# Designing a minibinder against GreA

The target is the transcription elongation factor GreA.

Target sequence: MRADSHPTRVPCFPPGEQPTSVHESSPEYPAAQRRPRVAQATRQVKLTREGFERLQKSLDQEMGRLAEATRILQEQMETSSDTEDTGLEDAKREKMNIEARIEELEDTLARATVIEDHENEGRVELGAIVVLGNETTKKDMKVQVVSAPEAAVTGGSLPRVSEDSPVGKELMGRKKGEAFVVNLDNGRQMKYKVKSIEY

Starting binder sequence: SIPELERIVEGYEEELRRYFPGGQSQNAVNIAEALAEGAEEEELEELAEEALAMLPPMSEERKRELGDERREMLIKLIRIFMLFRQ

Folding the sequences together gives this model.
Amino acid sequence: MRADSHPTRVPCFPPGEQPTSVHESSPEYPAAQRRPRVAQATRQVKLTREGFERLQKSLDQEMGRLAEATRILQEQMETSSDTEDTGLEDAKREKMNIEARIEELEDTLARATVIEDHENEGRVELGAIVVLGNETTKKDMKVQVVSAPEAAVTGGSLPRVSEDSPVGKELMGRKKGEAFVVNLDNGRQMKYKVKSIEY
Amino acid sequence: SIPELERIVEGYEEELRRYFPGGQSQNAVNIAEALAEGAEEEELEELAEEALAMLPPMSEERKRELGDERREMLIKLIRIFMLFRQ
């Protein structure tokens, strides 16, 4: 942390000089601050093989959409002739949204590890397909327990339970026959029983 | 009848993704089936709460927003489901 790299730092302005040289107190102008939240997630992301493939396919699809959105934006920029061009603003927004989704997908995939082995198949681990019995309604539900990024992906034939959700937190590590209670923010309780676990 | 409902839900996948983020389209199908079978609002609310309790934590604003959007999507699915159950 030295004065010649003075970005954090001590006042960027030297005392008593200002026609002055940017040399001694170069105020650092941050680059465009549209950087993604890359530092928020240093954790490994464990995905089922199917989840990894879905995320990869989603990324490929978004890359195709980016190319199209870029083309549309360029056309709007070249043909736009007035200030009520909602088509231009919509094209800008769509491209930005696609870029944000791509960046998030790339981040997740870069940190991903595919689940291939399980330590104890008698207990609920990531990737488990679990039949939950709702003890209040007496109805069963078949779900797959997954990490949060995989829970956010569309597609698949089973409802997904994120490991960090209220249900997922209680479900992780349980074995067949165990009952548990999930407390919701609204004060309601849901009672479940693990009826089966398969991998 | 279930394969037909799955095809209809797939045709609405874009809207389902927006209203049921996180790949929860099967929960939407389950709710629509329960409603078509005469489930009352309380049972439907419980199914919706179960689905929300399986998603990653989200802000209270997003939870409220999702609830309204989910209700509208359920109405659309019910209307479609009733057309195919005639």

All structures here are predicted, and every effect on binding is computed from them rather than measured.

## 1. E49W and A53W

Both mutations lie in binder helix 3. E49 grazes target L184, N186 and R188, while the backbone of A53 hydrogen-bonds to target S165 and V167. The variant is predicted to be damaging, and the starting design remains the running best. No reliable binding pose emerges, perhaps because one or both tryptophans are too large for this close approach.

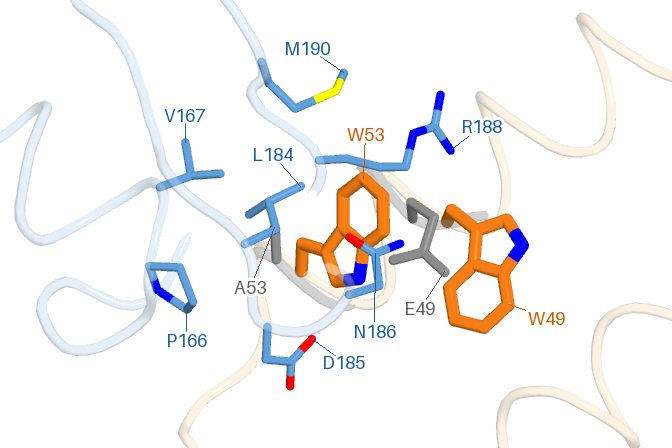
A53W and E49W near target P166, V167, L184 and R188, with old side chains gray, new ones orange and target residues blue. Each close-up shows one of several predicted models, with close polar atoms joined by dashes; the description keeps to bonds found in a majority of the models.

## 2. V9F, E49A and G67K

Binder V9 (helix 1) and G67 (helix 4) make no lasting target contact, and E49 only brushes the surface. The modelled interface improves, and this variant becomes the running best. A49 rests against target L184 and N186, K67 forms a salt bridge with target D185, and F9 stays uninvolved. A compact side chain and a complementary charge may both help, but their effects cannot be separated.

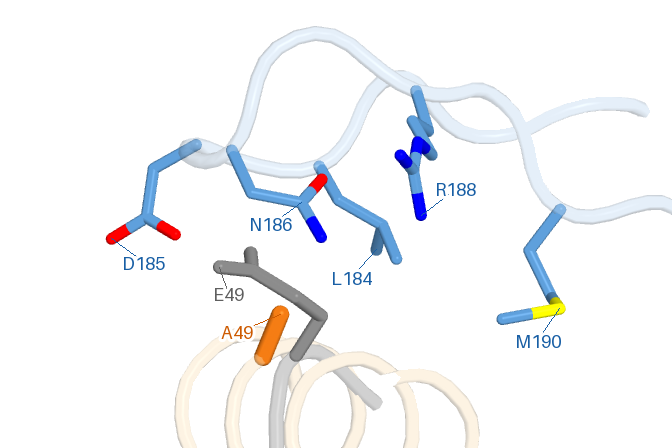
E49A beside target L184, N186 and R188.

## 3. E10R and G23E

Binder E10, in helix 1, has no regular partner, and G23, in helix 2, skims the target from G155 to R160. Predicted affinity is lower. R10 finds no partner, and E23 leans on target P159, but binder G22 loses its backbone hydrogen bond to target R160. Adding a side chain at position 23 may hinder the approach of neighboring backbone.

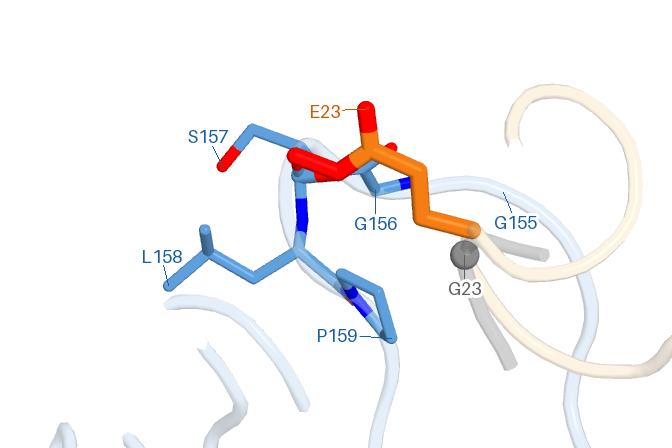
G23E beside the target loop from G155 to P159.

## 4. I8E, G23Q and V29K

Of these binder residues, only G23 touches the target, and lightly; I8 is in helix 1 and V29 in helix 2. The calculation disfavors the variant. None of the new side chains engages the target. Binder G22 loses backbone bonds to target V153 and R160, and binder K63 loses its salt bridge to target D185. Replacing the glycine is again a plausible cause.

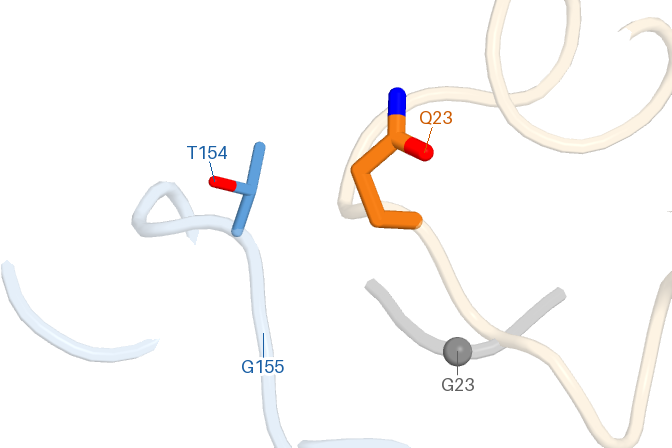
G23Q near target T154 and G155, with the old binder laid onto the new pose.

## 5. Q24D and E42Y

In the running best, Q24 of helix 2 has no persistent contact, while E42 of helix 3 forms a salt bridge with target R188. The pair is predicted to strengthen binding greatly, and both mutations are carried forward.

The binder shifts. D24 meets target A152 through packing and a backbone hydrogen bond, while Y42 has no stable partner. Binder Q26 settles against target T154, and binder N27 hydrogen-bonds to the backbone of target R160. The new seating of helix 2 probably outweighs the lost salt bridge and the lost backbone bonds of binder G22, though neither mutation can be credited alone.

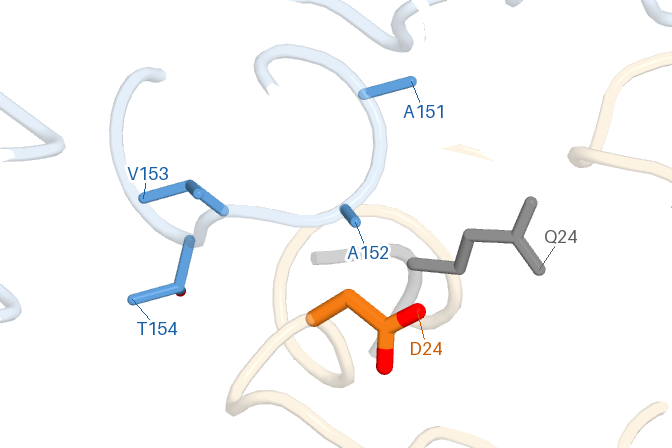
Q24D near target A151 to T154, with the old binder laid onto the new pose.

## 6. N27D and G38A

Binder N27 hydrogen-bonds to the backbones of target A151 and R160, and loop residue G38 grazes target K139. The variant is predicted to be severely damaging. The complex cannot be modelled with confidence. Aspartate lacks asparagine's amide hydrogen-bond donor, which may explain the result, although alanine could also strain the loop.

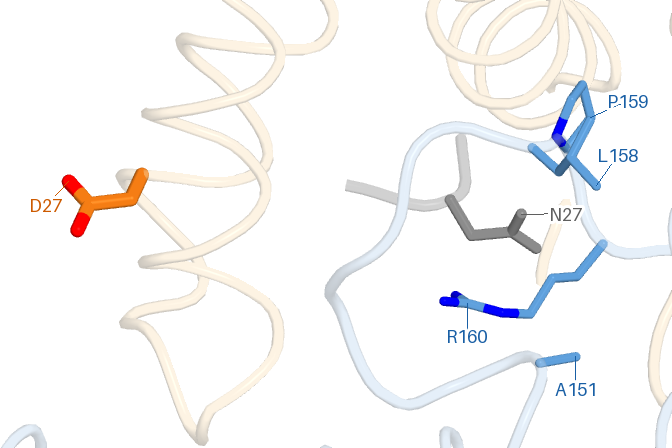
N27D near target A151, P159 and R160, with the variant laid onto the earlier design's pose.

## 7. E46D and E69V

Binder E46, in helix 3, lies against target R188 and forms a salt bridge with it. E69, in helix 4, has no consistent contact. Predicted affinity is higher, making this the running best. D46 keeps both interactions and adds a hydrogen bond to target N186, while V69 remains uninvolved. The shorter acid probably fits this site better, even though binder A53 and M54 lose hydrogen bonds to target S165 and S162.

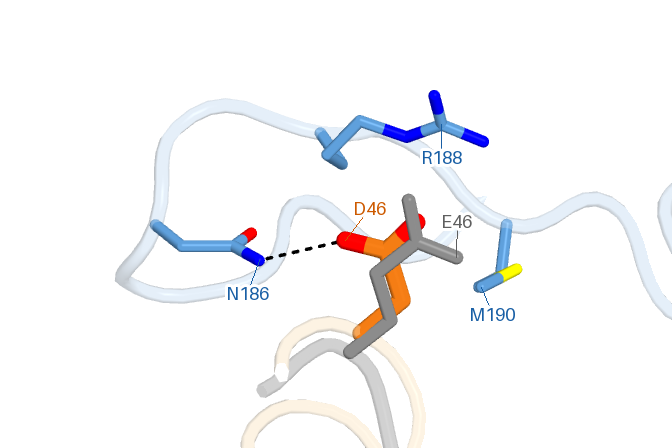
E46D beside target N186, R188 and M190.

## 8. Q26E and A28I

In binder helix 2, Q26 rests on target T154 and A28 has no regular partner. The modelled interface deteriorates. E26 keeps the packing and adds a hydrogen bond to the backbone of target G155, I28 makes no contact, and the bonds to target S162 and S165 return. These contacts do not explain the decline.

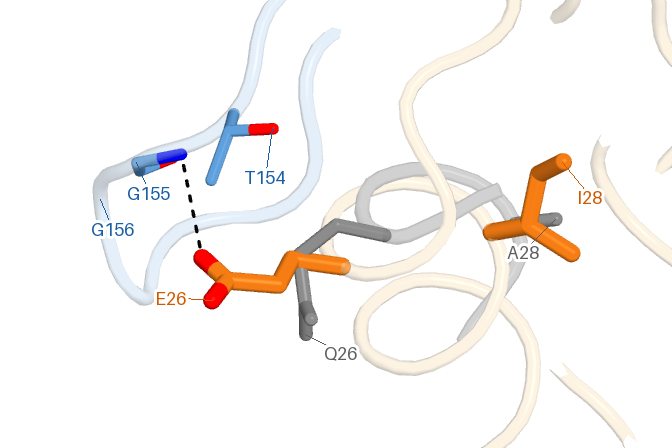
Q26E and A28I near target T154, G155 and G156.

## 9. G23L and V29K

Binder G23 now shares a backbone hydrogen bond with target A152, while V29 still has no partner. The mutations are predicted to weaken binding. Neither new residue holds a target contact, so the bond from position 23 is lost. Glycine may permit an approach that leucine does not.

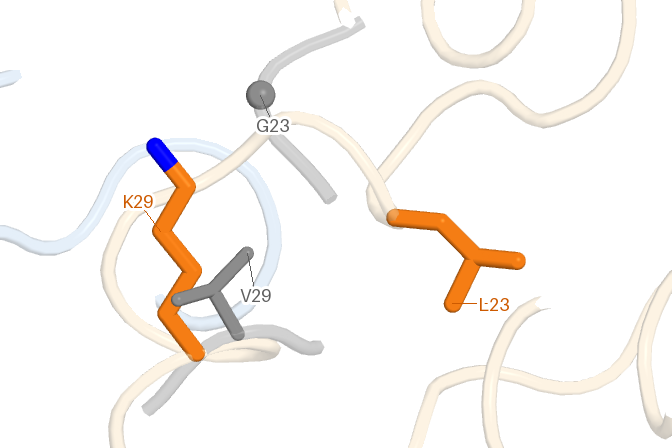
G23L and V29K, with the old binder laid onto the new pose and no target residue close enough to draw.

## 10. V29K, A34S and L44A

Binder A34, in helix 2, sits against target M141; V29 and L44 (helix 3) do not engage the target. The variant is disfavored by the calculation. S34 still touches M141, and binder R71 gains a salt bridge to target D185, but binder G38 and E43 lose their bonds to target K139. Serine may suit the nonpolar methionine poorly, or losing leucine may loosen the binder's fold.

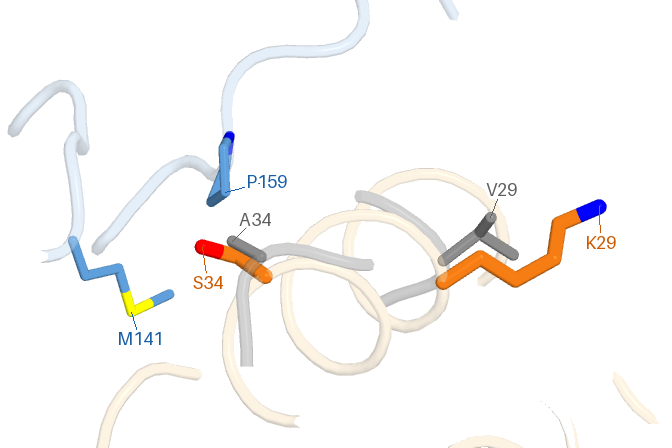
A34S and V29K, shown with target M141 and P159.

## 11. G23S and E43L

Binder G23 bonds to the backbone of target A152, and E43, in helix 3, forms a salt bridge with target K139. Predicted affinity is lower. S23 only brushes target S58 and A152, and L43 has no partner. Losing both polar links probably costs more than is gained from new bonds made by binder E37 and R71.

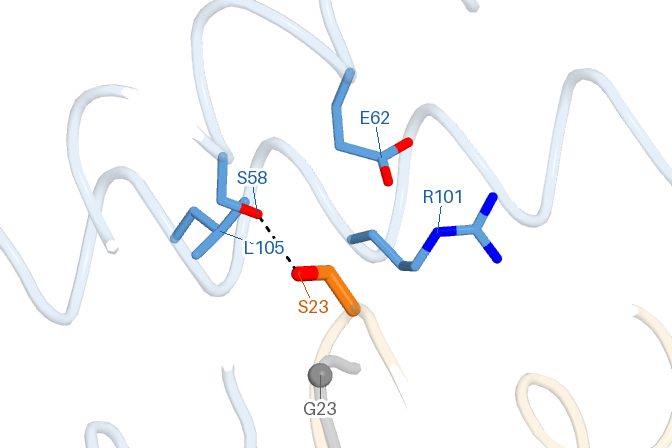
G23S near target S58, E62, R101 and L105, with the old binder laid onto the new pose.

## 12. D24S and A34L

Binder D24 now only grazes target A151 and A152, and A34 contacts target M141. The modelled interface deteriorates. S24 makes a backbone bond with A152, and L34 reaches both M141 and target P159. However, binder I31 leaves P159 and binder Q26 leaves target T154, suggesting that the larger leucine displaces its neighbors along helix 2.

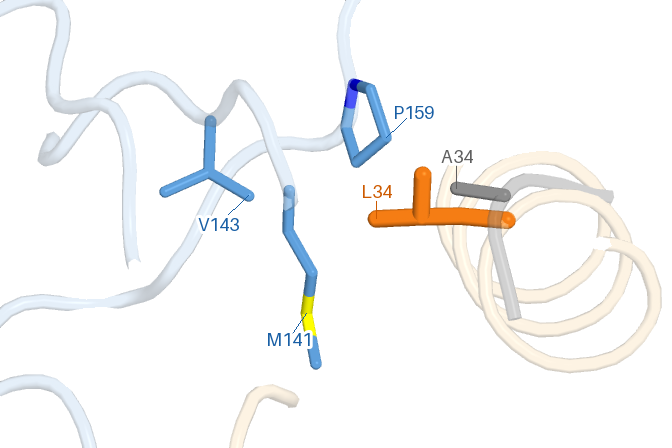
A34L beside target M141, V143 and P159.

## 13. E37R, D46N and E50D

Binder loop residue E37 lightly touches target K139, and D46 pairs with target R188 and N186. E50, in helix 3, hydrogen-bonds to target N134 and Y192 and lies against that tyrosine. The variant is predicted to weaken binding.

R37 has no partner, and neutral N46 trades the salt bridge for a hydrogen bond. D50 keeps its hydrogen bonds but loses the packing. The pose shifts, and binder N30 loses its bond to target G156. Both the missing charge and the shorter reach may contribute.

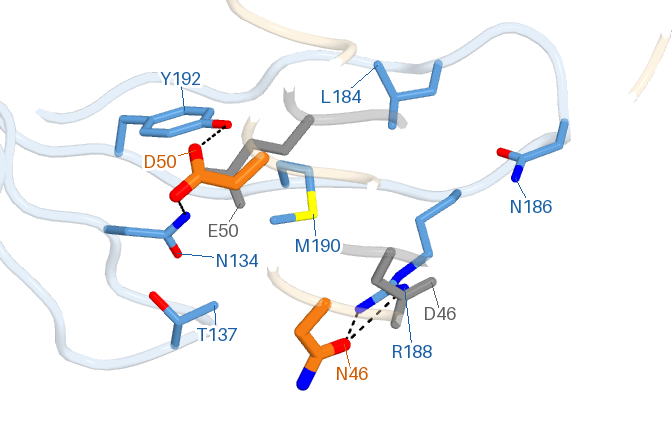
E50D and D46N near target N134, T137, R188 and Y192.

## 14. A34V, A39L and E50D

Binder A34 touches target M141, loop residue A39 skims target K139, and E50 engages target N134 and Y192. Predicted affinity is much lower. V34 contacts target P159 instead of M141, while L39 remains marginal. D50 again keeps its hydrogen bonds without the packing, and the pose again shifts at the expense of helix 2 contacts. The repetition suggests that the shorter acid pulls the binder out of position.

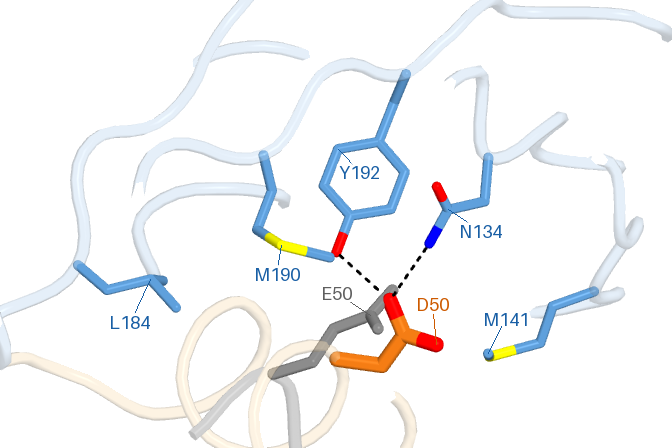
E50D among target N134, M141, M190 and Y192.

## 15. M54E and K67R

Binder M54, in helix 3, nestles against target M141, V161 and V167, and K67 lies against target D185. The calculation strongly disfavors this variant. R67 keeps its contact. E54 stays by the valines and gains a backbone bond to target S165, but loses M141. Placing a charge in this hydrophobic patch is the likely cost.

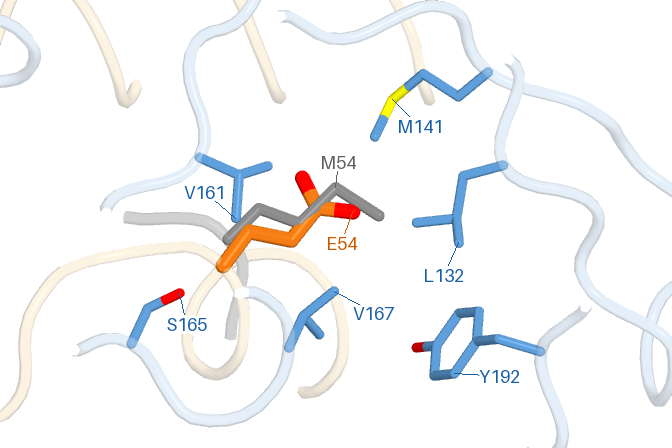
M54E among target L132, M141, V161 and V167.

## 16. N27Q and E45F

Binder N27 lies against target R160 and hydrogen-bonds to its backbone, while E45, in helix 3, just reaches target N186. The pair is predicted to be highly damaging. No dependable pose is found. Glutamine retains the amide but extends it, so exact reach may matter here, although the bulky phenylalanine could also be responsible.

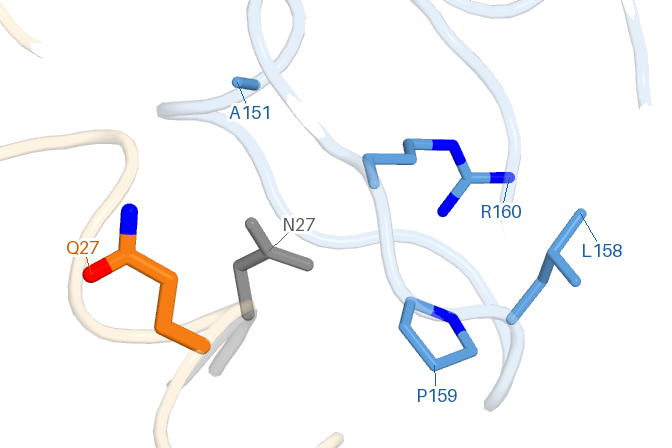
N27Q near target A151, P159 and R160, with the variant laid onto the earlier design's pose.

## The design and its interface

The overall best is variant 7, carrying V9F, Q24D, E42Y, E46D, E49A, G67K and E69V. Its interface is confidently modelled, and its predicted binding is far better than that of the starting design.

Final binder sequence: SIPELERIFEGYEEELRRYFPGGDSQNAVNIAEALAEGAEEYELEDLAAEALAMLPPMSEERKRELKDVRREMLIKLIRIFMLFRQ

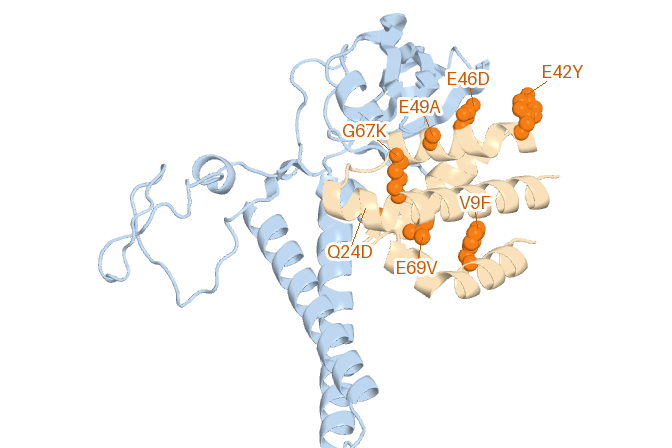
The final complex, with the target pale blue, the binder pale orange and side chains that differ from the start as orange spheres.

The predictions favor an interface carried mainly by binder helices 2 and 3. In helix 2, they prefer glycine at 23 for backbone contact with target A152, asparagine at 27 for target R160, and a small nonpolar residue at 34 against target M141.

In helix 3, they favor hydrophobic M54 against target M141, V161 and V167, with alanines at 49 and 53 where the chains come close. Acids of suitable length complete the pattern: glutamate at 43 for target K139, aspartate at 46 for target R188 and N186, and glutamate at 50 for target N134 and Y192. In helix 4, lysine at 67 sits by target D185.

Because the mutations came in groups, these preferences are inferences. The predictions argue against replacing G23 or N27, adding bulk at 34, 49 or 53, shortening E50, removing the charges at 43 and 46, or placing a charge at 54.